# Redesigning an antibody Fv against cytochrome b-c1 complex subunit 7

The target was subunit 7 of the cytochrome b-c1 complex, part of the mitochondrial respiratory chain of the yeast Cyberlindnera jadinii. Its site was mostly helical, with charged side chains around a hydrophobic patch.

Target sequence: MASHTSIVKAGDFILRTPVLRSIFVPAAKLFCAYSGYRQLGLKFDDLIHEENPTVQKALSRLPKDEIYARNFRMLTAAQCGITHHLLSADKALKPSEDTPYLLPYLLELEAEAAERVELDNVEVAK

Starting Fv: VH: QVQLVQSGAEVKKPGASVKVSCKASGYNITYRWMHWVRQAPGQGLEWMGYIFPALSYTKYNEKFKGKATMTSDTSASTAYMELSSLRSDDTAVYYCARNYRRPRRGFGYWGQGTTVTVSS VL: DIVMTQSPSTLSASVGDRVTITCKASQSIDDDLAWYQQKPGKAPKLLISDATTLQSGVPSRFSGSGSGTEFTLTISSLQPDDFATYFCQQYDTTPRTFGQGTKLEIK

Backbone model:
Amino acid sequence: MASHTSIVKAGDFILRTPVLRSIFVPAAKLFCAYSGYRQLGLKFDDLIHEENPTVQKALSRLPKDEIYARNFRMLTAAQCGITHHLLSADKALKPSEDTPYLLPYLLELEAEAAERVELDNVEVAK
Amino acid sequence: QVQLVQSGAEVKKPGASVKVSCKASGYNITYRWMHWVRQAPGQGLEWMGYIFPALSYTKYNEKFKGKATMTSDTSASTAYMELSSLRSDDTAVYYCARNYRRPRRGFGYWGQGTTVTVSS
Amino acid sequence: DIVMTQSPSTLSASVGDRVTITCKASQSIDDDLAWYQQKPGKAPKLLISDATTLQSGVPSRFSGSGSGTEFTLTISSLQPDDFATYFCQQYDTTPRTFGQGTKLEIK
């Protein structure tokens, strides 16, 4: 997984990178079609496809408090699905609580790959 | 070679504010967490929080919420930390720091520190 | 918050001595512990990550051990350059927390 990353190019980069595309395209469709994931108690980053190896690496970087909070949100959402009920407005996730807790680690992983490529190129040029 | 170079020492009066800068070189700050750590005179180290510049995403130690504000300017390769409503117990050395390689590791790269002195 | 407690607070030793500094966490932090050395007027220097992994450029007389709640930093044969203050840090849970420090002084 070697790629150039910058926030300005993030959207275009995501679509050209098969791993990131598989992560974000399903989440984007869910967001566009429903805009209701917060009523399941979920954050946007909870929608990222976790079976992806890069996502597993990013998850391994989370501090334990964030891992436990994510697990709780996942269980809450599963219960909503089983009961066919959404959370009430006072229990739904507020926009201010919808933090991008996982995306930074995904972007960091891309930057690490780019740095490794840069170091190899510097040694070759010498 | 990764280097973090901080702004110079500051002397401030109570009630003022101060903005400490941390200029990074040898890597792209956009996609790396930048941490801030303080050390009061003769005391231990306290983690203040961090910023992920690409998203302007910050997380603060509760002790410093409302006191510290962390920002960045990716085009200048610089992170900033502003302290507001300074009191004498804000006198400390303030460091920027970056994890070695990965976020769940120790801080392998440190700025030289910026001494902030608050006196009446 | 996870409290990191170091012992001893001050340690006097001679060149050539074997010294051990202990760090205790208030709850399990697995191996998410770093050790730092700090000399007066200077930023901390990372010695060890993940409880046992020696950083590049750090002399092999430094070693770390432990997991869970108790950790040790050992200097096998103390050198003049090793007189400094040592800190442990956990990064398992936010906020990251440091031990109060151990000052290693010449006897």

Binder residues carry H: or L: for the heavy or light chain, target residues have no prefix, and numbering is sequential along each chain. Nothing was measured: the structures were predicted, and each outcome came from comparing how the modelled interfaces scored.

Initially, H:W33, H:F52, H:L55 and H:Y57 covered the patch around P100, P104 and L107. CDR-H3 lay against R61, H:R32 paired with E112 and E115, and the light chain held K64 and D65. Each mutant was built on and compared with the incumbent, the best design so far.

## 1. H:Y57L and H:P103G

H:Y57L with H:P103G left predicted binding essentially unchanged, and the starting design stayed. The leucine kept P100 and exchanged T99 for P104. The glycine gave up the proline's contacts with R61, Y105 and E108 but made a backbone hydrogen bond to E108, so gains and losses may have cancelled.

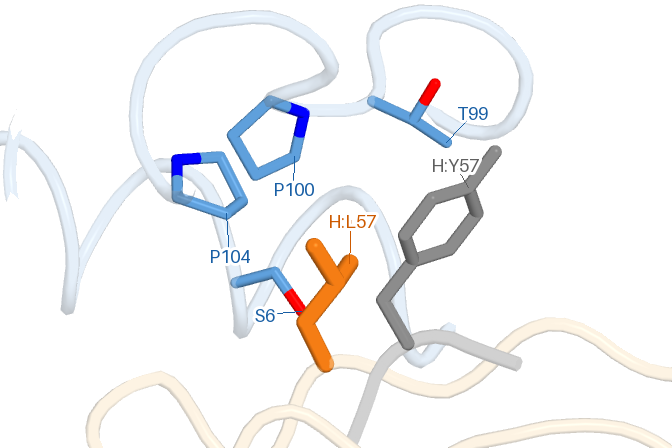
H:Y57L near T99, P100 and P104, with the old side chain gray, the new one orange and target residues blue. The close-ups each come from a single predicted structure, whose polar contacts are dashed; the text counts only contacts that most of the models share.

## 2. H:R102A and H:P103G

Computed binding went up with H:R102A and H:P103G, and both were carried forward. The arginine had pressed against R61, like charge on like charge. The alanine fitted against E108, L109 and E112, its backbone hydrogen-bonding to R61 and E112, while the glycine again bonded to E108. Relief of repulsion and a closer backbone approach probably helped, although neither mutation was tested alone.

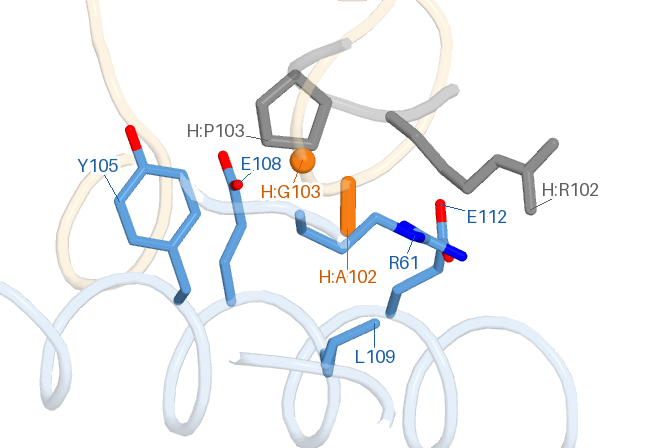
H:R102A and H:P103G among R61, Y105, E108, L109 and E112.

## 3. H:Y57V and L:Y91A

The mutant carrying H:Y57V and L:Y91A scored below the incumbent and was dropped. Valine reached P100 but not T99, covering less of that loop than tyrosine had. Position L:91 had no stable target contact before or after, so any cost of removing its ring was presumably indirect.

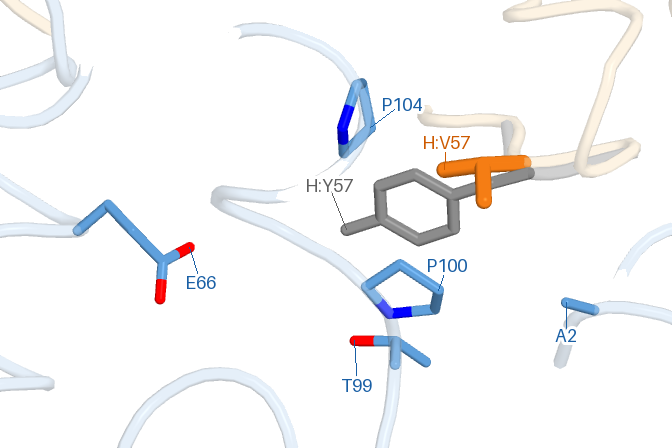
H:Y57V with T99, P100 and P104.

## 4. H:Y31M and H:R105Q

H:Y31M and H:R105Q made little difference to predicted binding and were not kept. Methionine preserved the tyrosine's hydrophobic contacts with F13, L107 and A111 but lost its hydrogen bond to the K9 backbone. Glutamine removed a positive charge near R61, a benefit perhaps offset as H:R32 and H:R101 lost their salt bridges to E112.

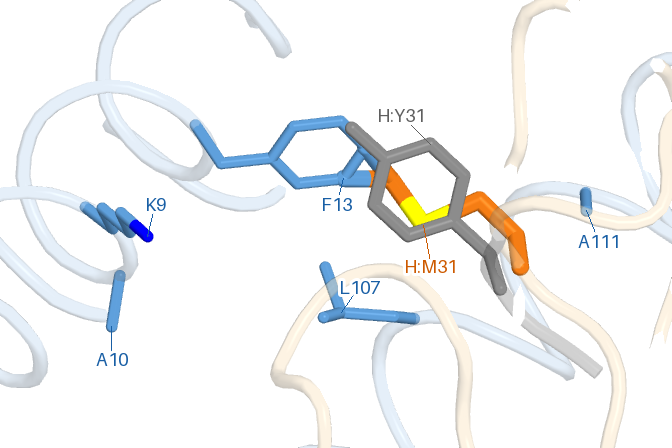
H:Y31M with K9, F13, L107 and A111.

## 5. H:P53L and H:G103E

The combination of H:P53L and H:G103E was computed to be unfavorable, leaving the incumbent in place. The glutamate touched R61 and paired with R116, but it sat near the like charge of E112, and the backbone bond to E108 disappeared. An acid probably suited this acidic stretch poorly. The leucine lost only a glancing contact with S6, though it may also have reshaped CDR-H2.

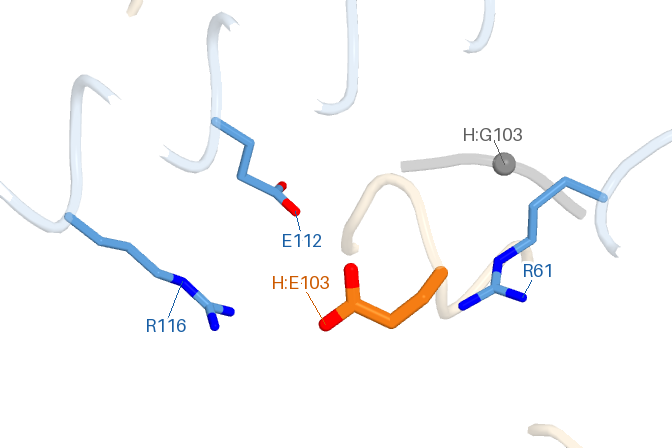
H:G103E with R61, E112 and R116, the old binder superposed on the new pose.

## 6. H:Y57E and L:T93N

Predicted binding was reduced by H:Y57E with L:T93N, and both were discarded. Like valine, the glutamate retained only P100, and it brought a charge to a largely nonpolar patch. The asparagine traded the threonine's packing against D65 for a hydrogen bond to that residue's backbone, while H:K59 lost its salt bridge to D65. Either mutation could have been responsible.

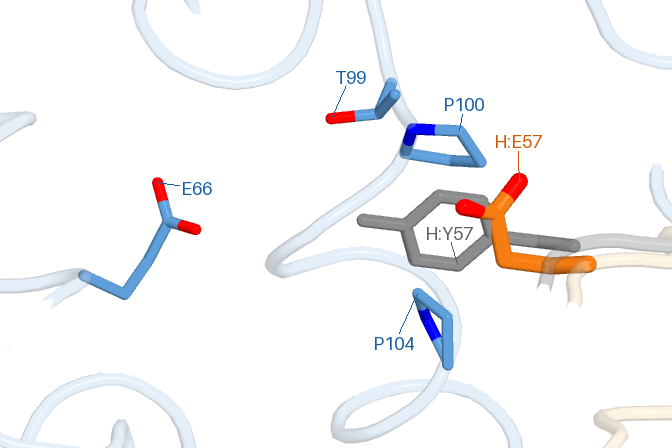
H:Y57E with E66, T99, P100 and P104.

## 7. H:A54Y and H:R104L

With H:A54Y and H:R104L, the mutant scored about level with the incumbent, which stayed. The tyrosine replaced a backbone hydrogen bond to S6 with contacts to L15 and L107. The leucine made no lasting contact, forfeiting the arginine's bonds to the S60 and L62 backbones but also removing its charge near K64. New hydrophobic contact may have balanced the lost polar bonds.

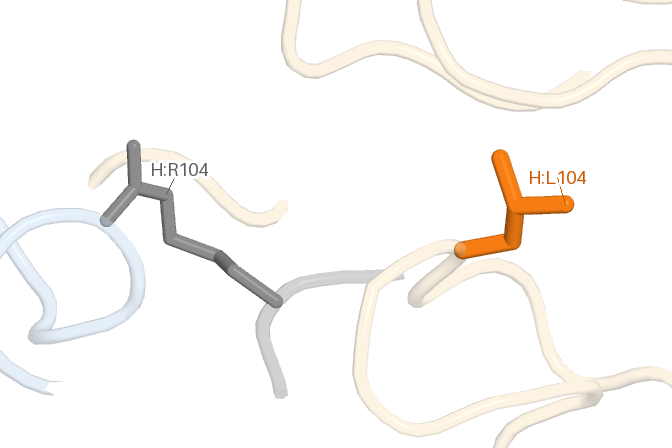
H:R104L, with the old binder superposed on the new pose and no target residue close enough to draw.

## 8. H:A102S and L:D92I

Computed binding went down with H:A102S and L:D92I, so neither was retained. Serine still touched E108 and hydrogen-bonded to E112, but lacked the alanine's L109 contact and backbone bond to R61. Isoleucine kept the packing and backbone bond with K64 but could not replace the aspartate's salt bridge. Both losses were plausible causes.

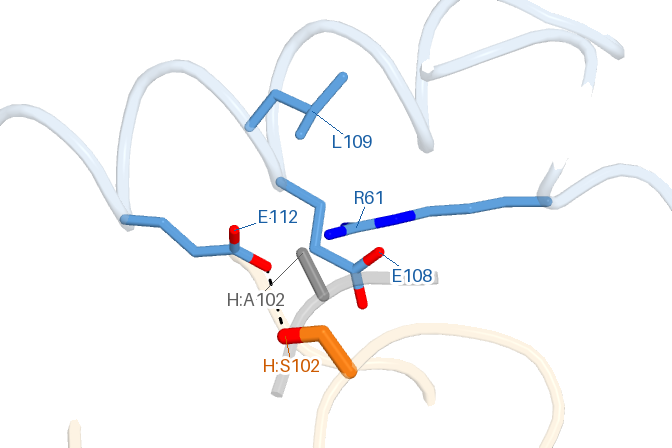
H:A102S among R61, E108, L109 and E112.

## 9. H:W33F and H:G108A

H:W33F and H:G108A improved predicted binding, and this mutant became the incumbent. Phenylalanine held the tryptophan's contacts with P104 and Y105 and its backbone bond to E108, and now also rested against E108, while H:L55 regained L107. The smaller ring may have seated better on the helix. Position H:108 had no stable target contact either way, but an indirect contribution, such as stiffening CDR-H3, remained possible.

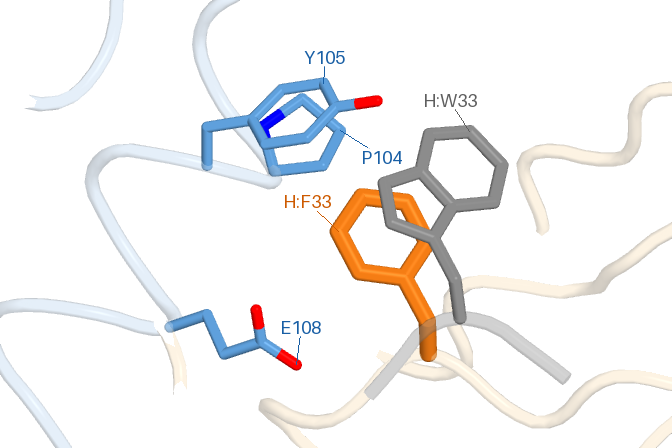
H:W33F beside P104, Y105 and E108.

## 10. L:D92Y and L:T94S

Predicted binding was about the same after L:D92Y and L:T94S, which were set aside. The tyrosine lost the salt bridge to K64 but kept the packing and backbone bond. Serine preserved the backbone bond to D65 while losing the threonine's additional hydrogen bond. The L:D92 salt bridge therefore looked dispensable here, shifting suspicion in mutant 8 toward H:A102S or isoleucine's shape.

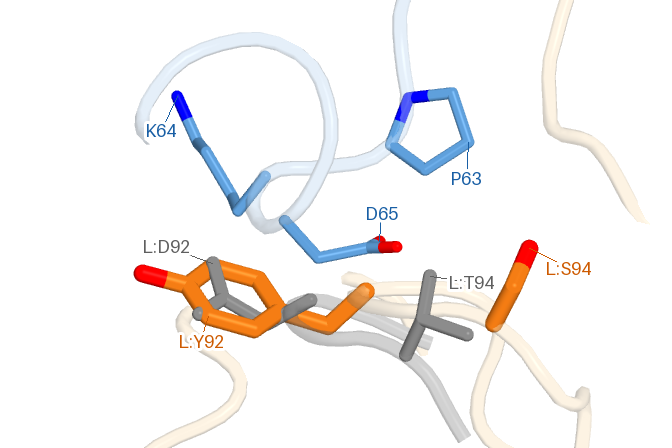
L:D92Y and L:T94S beside P63, K64 and D65.

## 11. H:Y50F and H:Y100T

H:Y50F with H:Y100T scored on a par with the incumbent and did not replace it. Neither ring at H:50 engaged the target steadily, and H:Y100 had only grazed E112, a contact the threonine lacked. Such peripheral positions were consistent with a neutral result, although contacts shifted elsewhere.

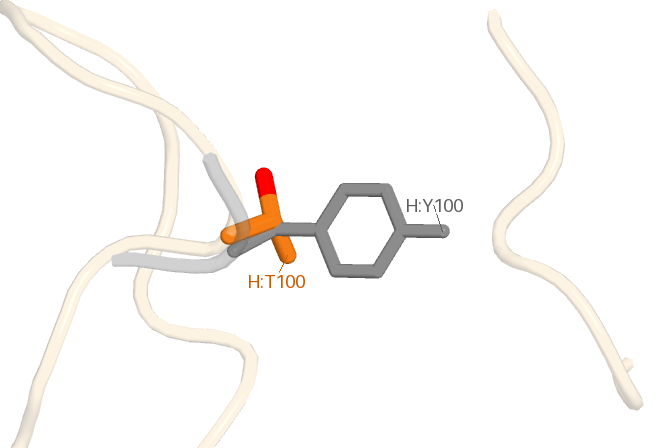
H:Y100T, with the old binder superposed on the new pose and no target residue near enough to show.

## 12. H:R101N and L:T93W

Together, H:R101N and L:T93W were computed to be favorable and entered the incumbent. Where threonine had touched only D65, tryptophan spread across K64, D65 and Y68. The asparagine gave up the arginine's salt bridge and merely brushed E112, while H:R32 gained a bridge to E108. The broader aromatic contact was a likely explanation, but its share was not isolated.

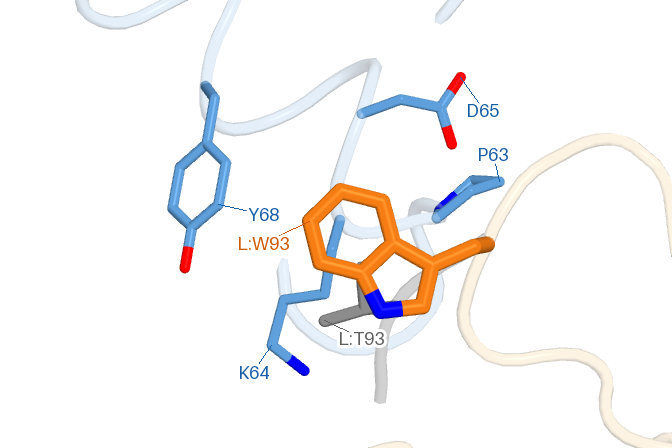
L:T93W with P63, K64, D65 and Y68.

## 13. H:Y31F and H:N101Y

H:Y31F with H:N101Y scored slightly below the incumbent and was not kept. Phenylalanine retained F13, L107 and A111 and added L20, and the new tyrosine reached E112, V117 and D120. Those added contacts did not explain the dip. It may have reflected the loss of the H:R32 bridge to E108 and the H:A102 backbone bond to R61.

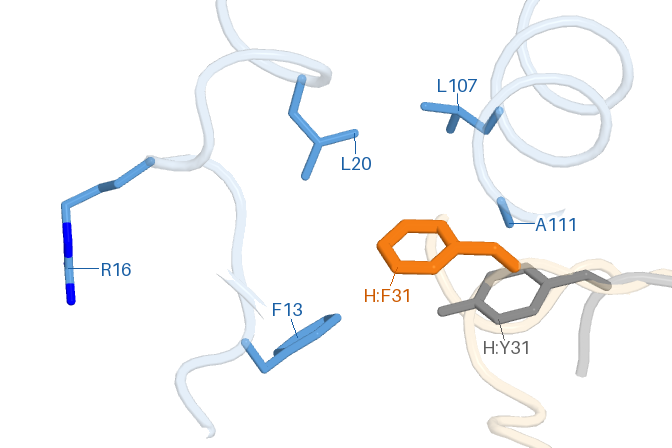
H:Y31F with F13, L20, L107 and A111.

## 14. H:R105P and L:W93Y

Computed binding held steady with H:R105P and L:W93Y, and the incumbent remained. Proline stayed against R61, shedding both the arginine's like charge and its hydrogen bond, and L:D32 gained a salt bridge to R61. Tyrosine kept K64 and Y68 but not D65, suggesting that another aromatic ring could serve at L:93.

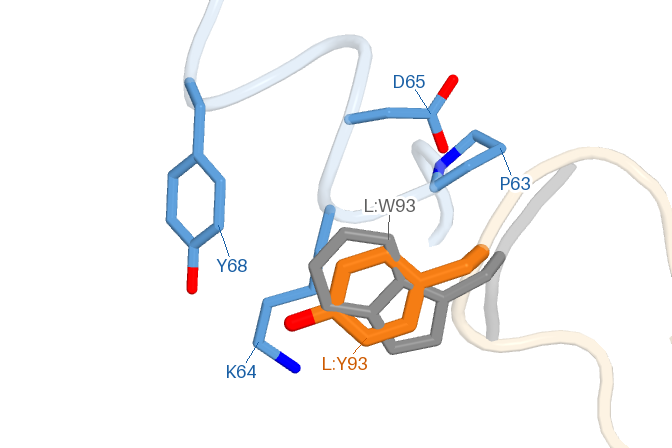
L:W93Y with P63, K64, D65 and Y68.

## The final design and what the predictions favor

The best design was mutant 12, carrying H:W33F, H:R101N, H:R102A, H:P103G, H:G108A and L:T93W. It scored far above the start, and its interface was predicted with confidence.

Final Fv: VH: QVQLVQSGAEVKKPGASVKVSCKASGYNITYRFMHWVRQAPGQGLEWMGYIFPALSYTKYNEKFKGKATMTSDTSASTAYMELSSLRSDDTAVYYCARNYNAGRRGFAYWGQGTTVTVSS VL: DIVMTQSPSTLSASVGDRVTITCKASQSIDDDLAWYQQKPGKAPKLLISDATTLQSGVPSRFSGSGSGTEFTLTISSLQPDDFATYFCQQYDWTPRTFGQGTKLEIK

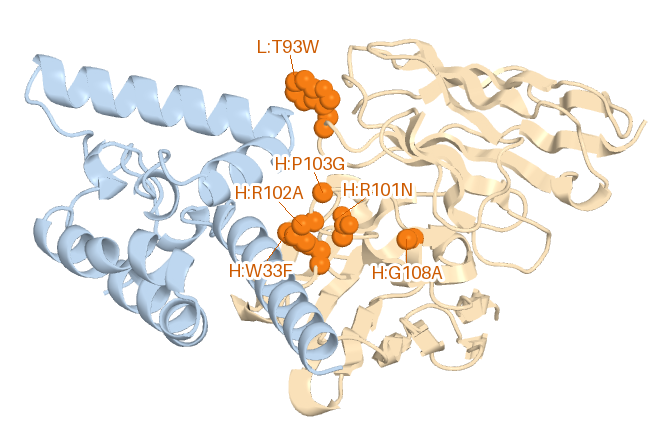
The whole final complex, with the target pale blue, the binder pale orange and side chains that differ from the start as orange spheres.

Because mutations came in pairs, preferences at single positions are inferences. The predictions favor aromatic or large hydrophobic side chains at H:31, H:33, H:52, H:55 and H:57, covering F13 and the surface from P100 to A111. They favor small residues at H:102 and H:103, where alanine and glycine let the backbone approach R61, E108 and E112. Complementary charges flank this core, with H:R32 facing E108, E112 and E115, H:K59 facing E66, and L:D30 facing K64. In CDR-L3, they favor a large aromatic at L:93 reaching Y68, between backbone bonds from L:92 to K64 and from L:94 to D65.

They argue against arginine at H:102 beside R61, possibly serine there too, glutamate at H:103, and a short or acidic side chain at H:57.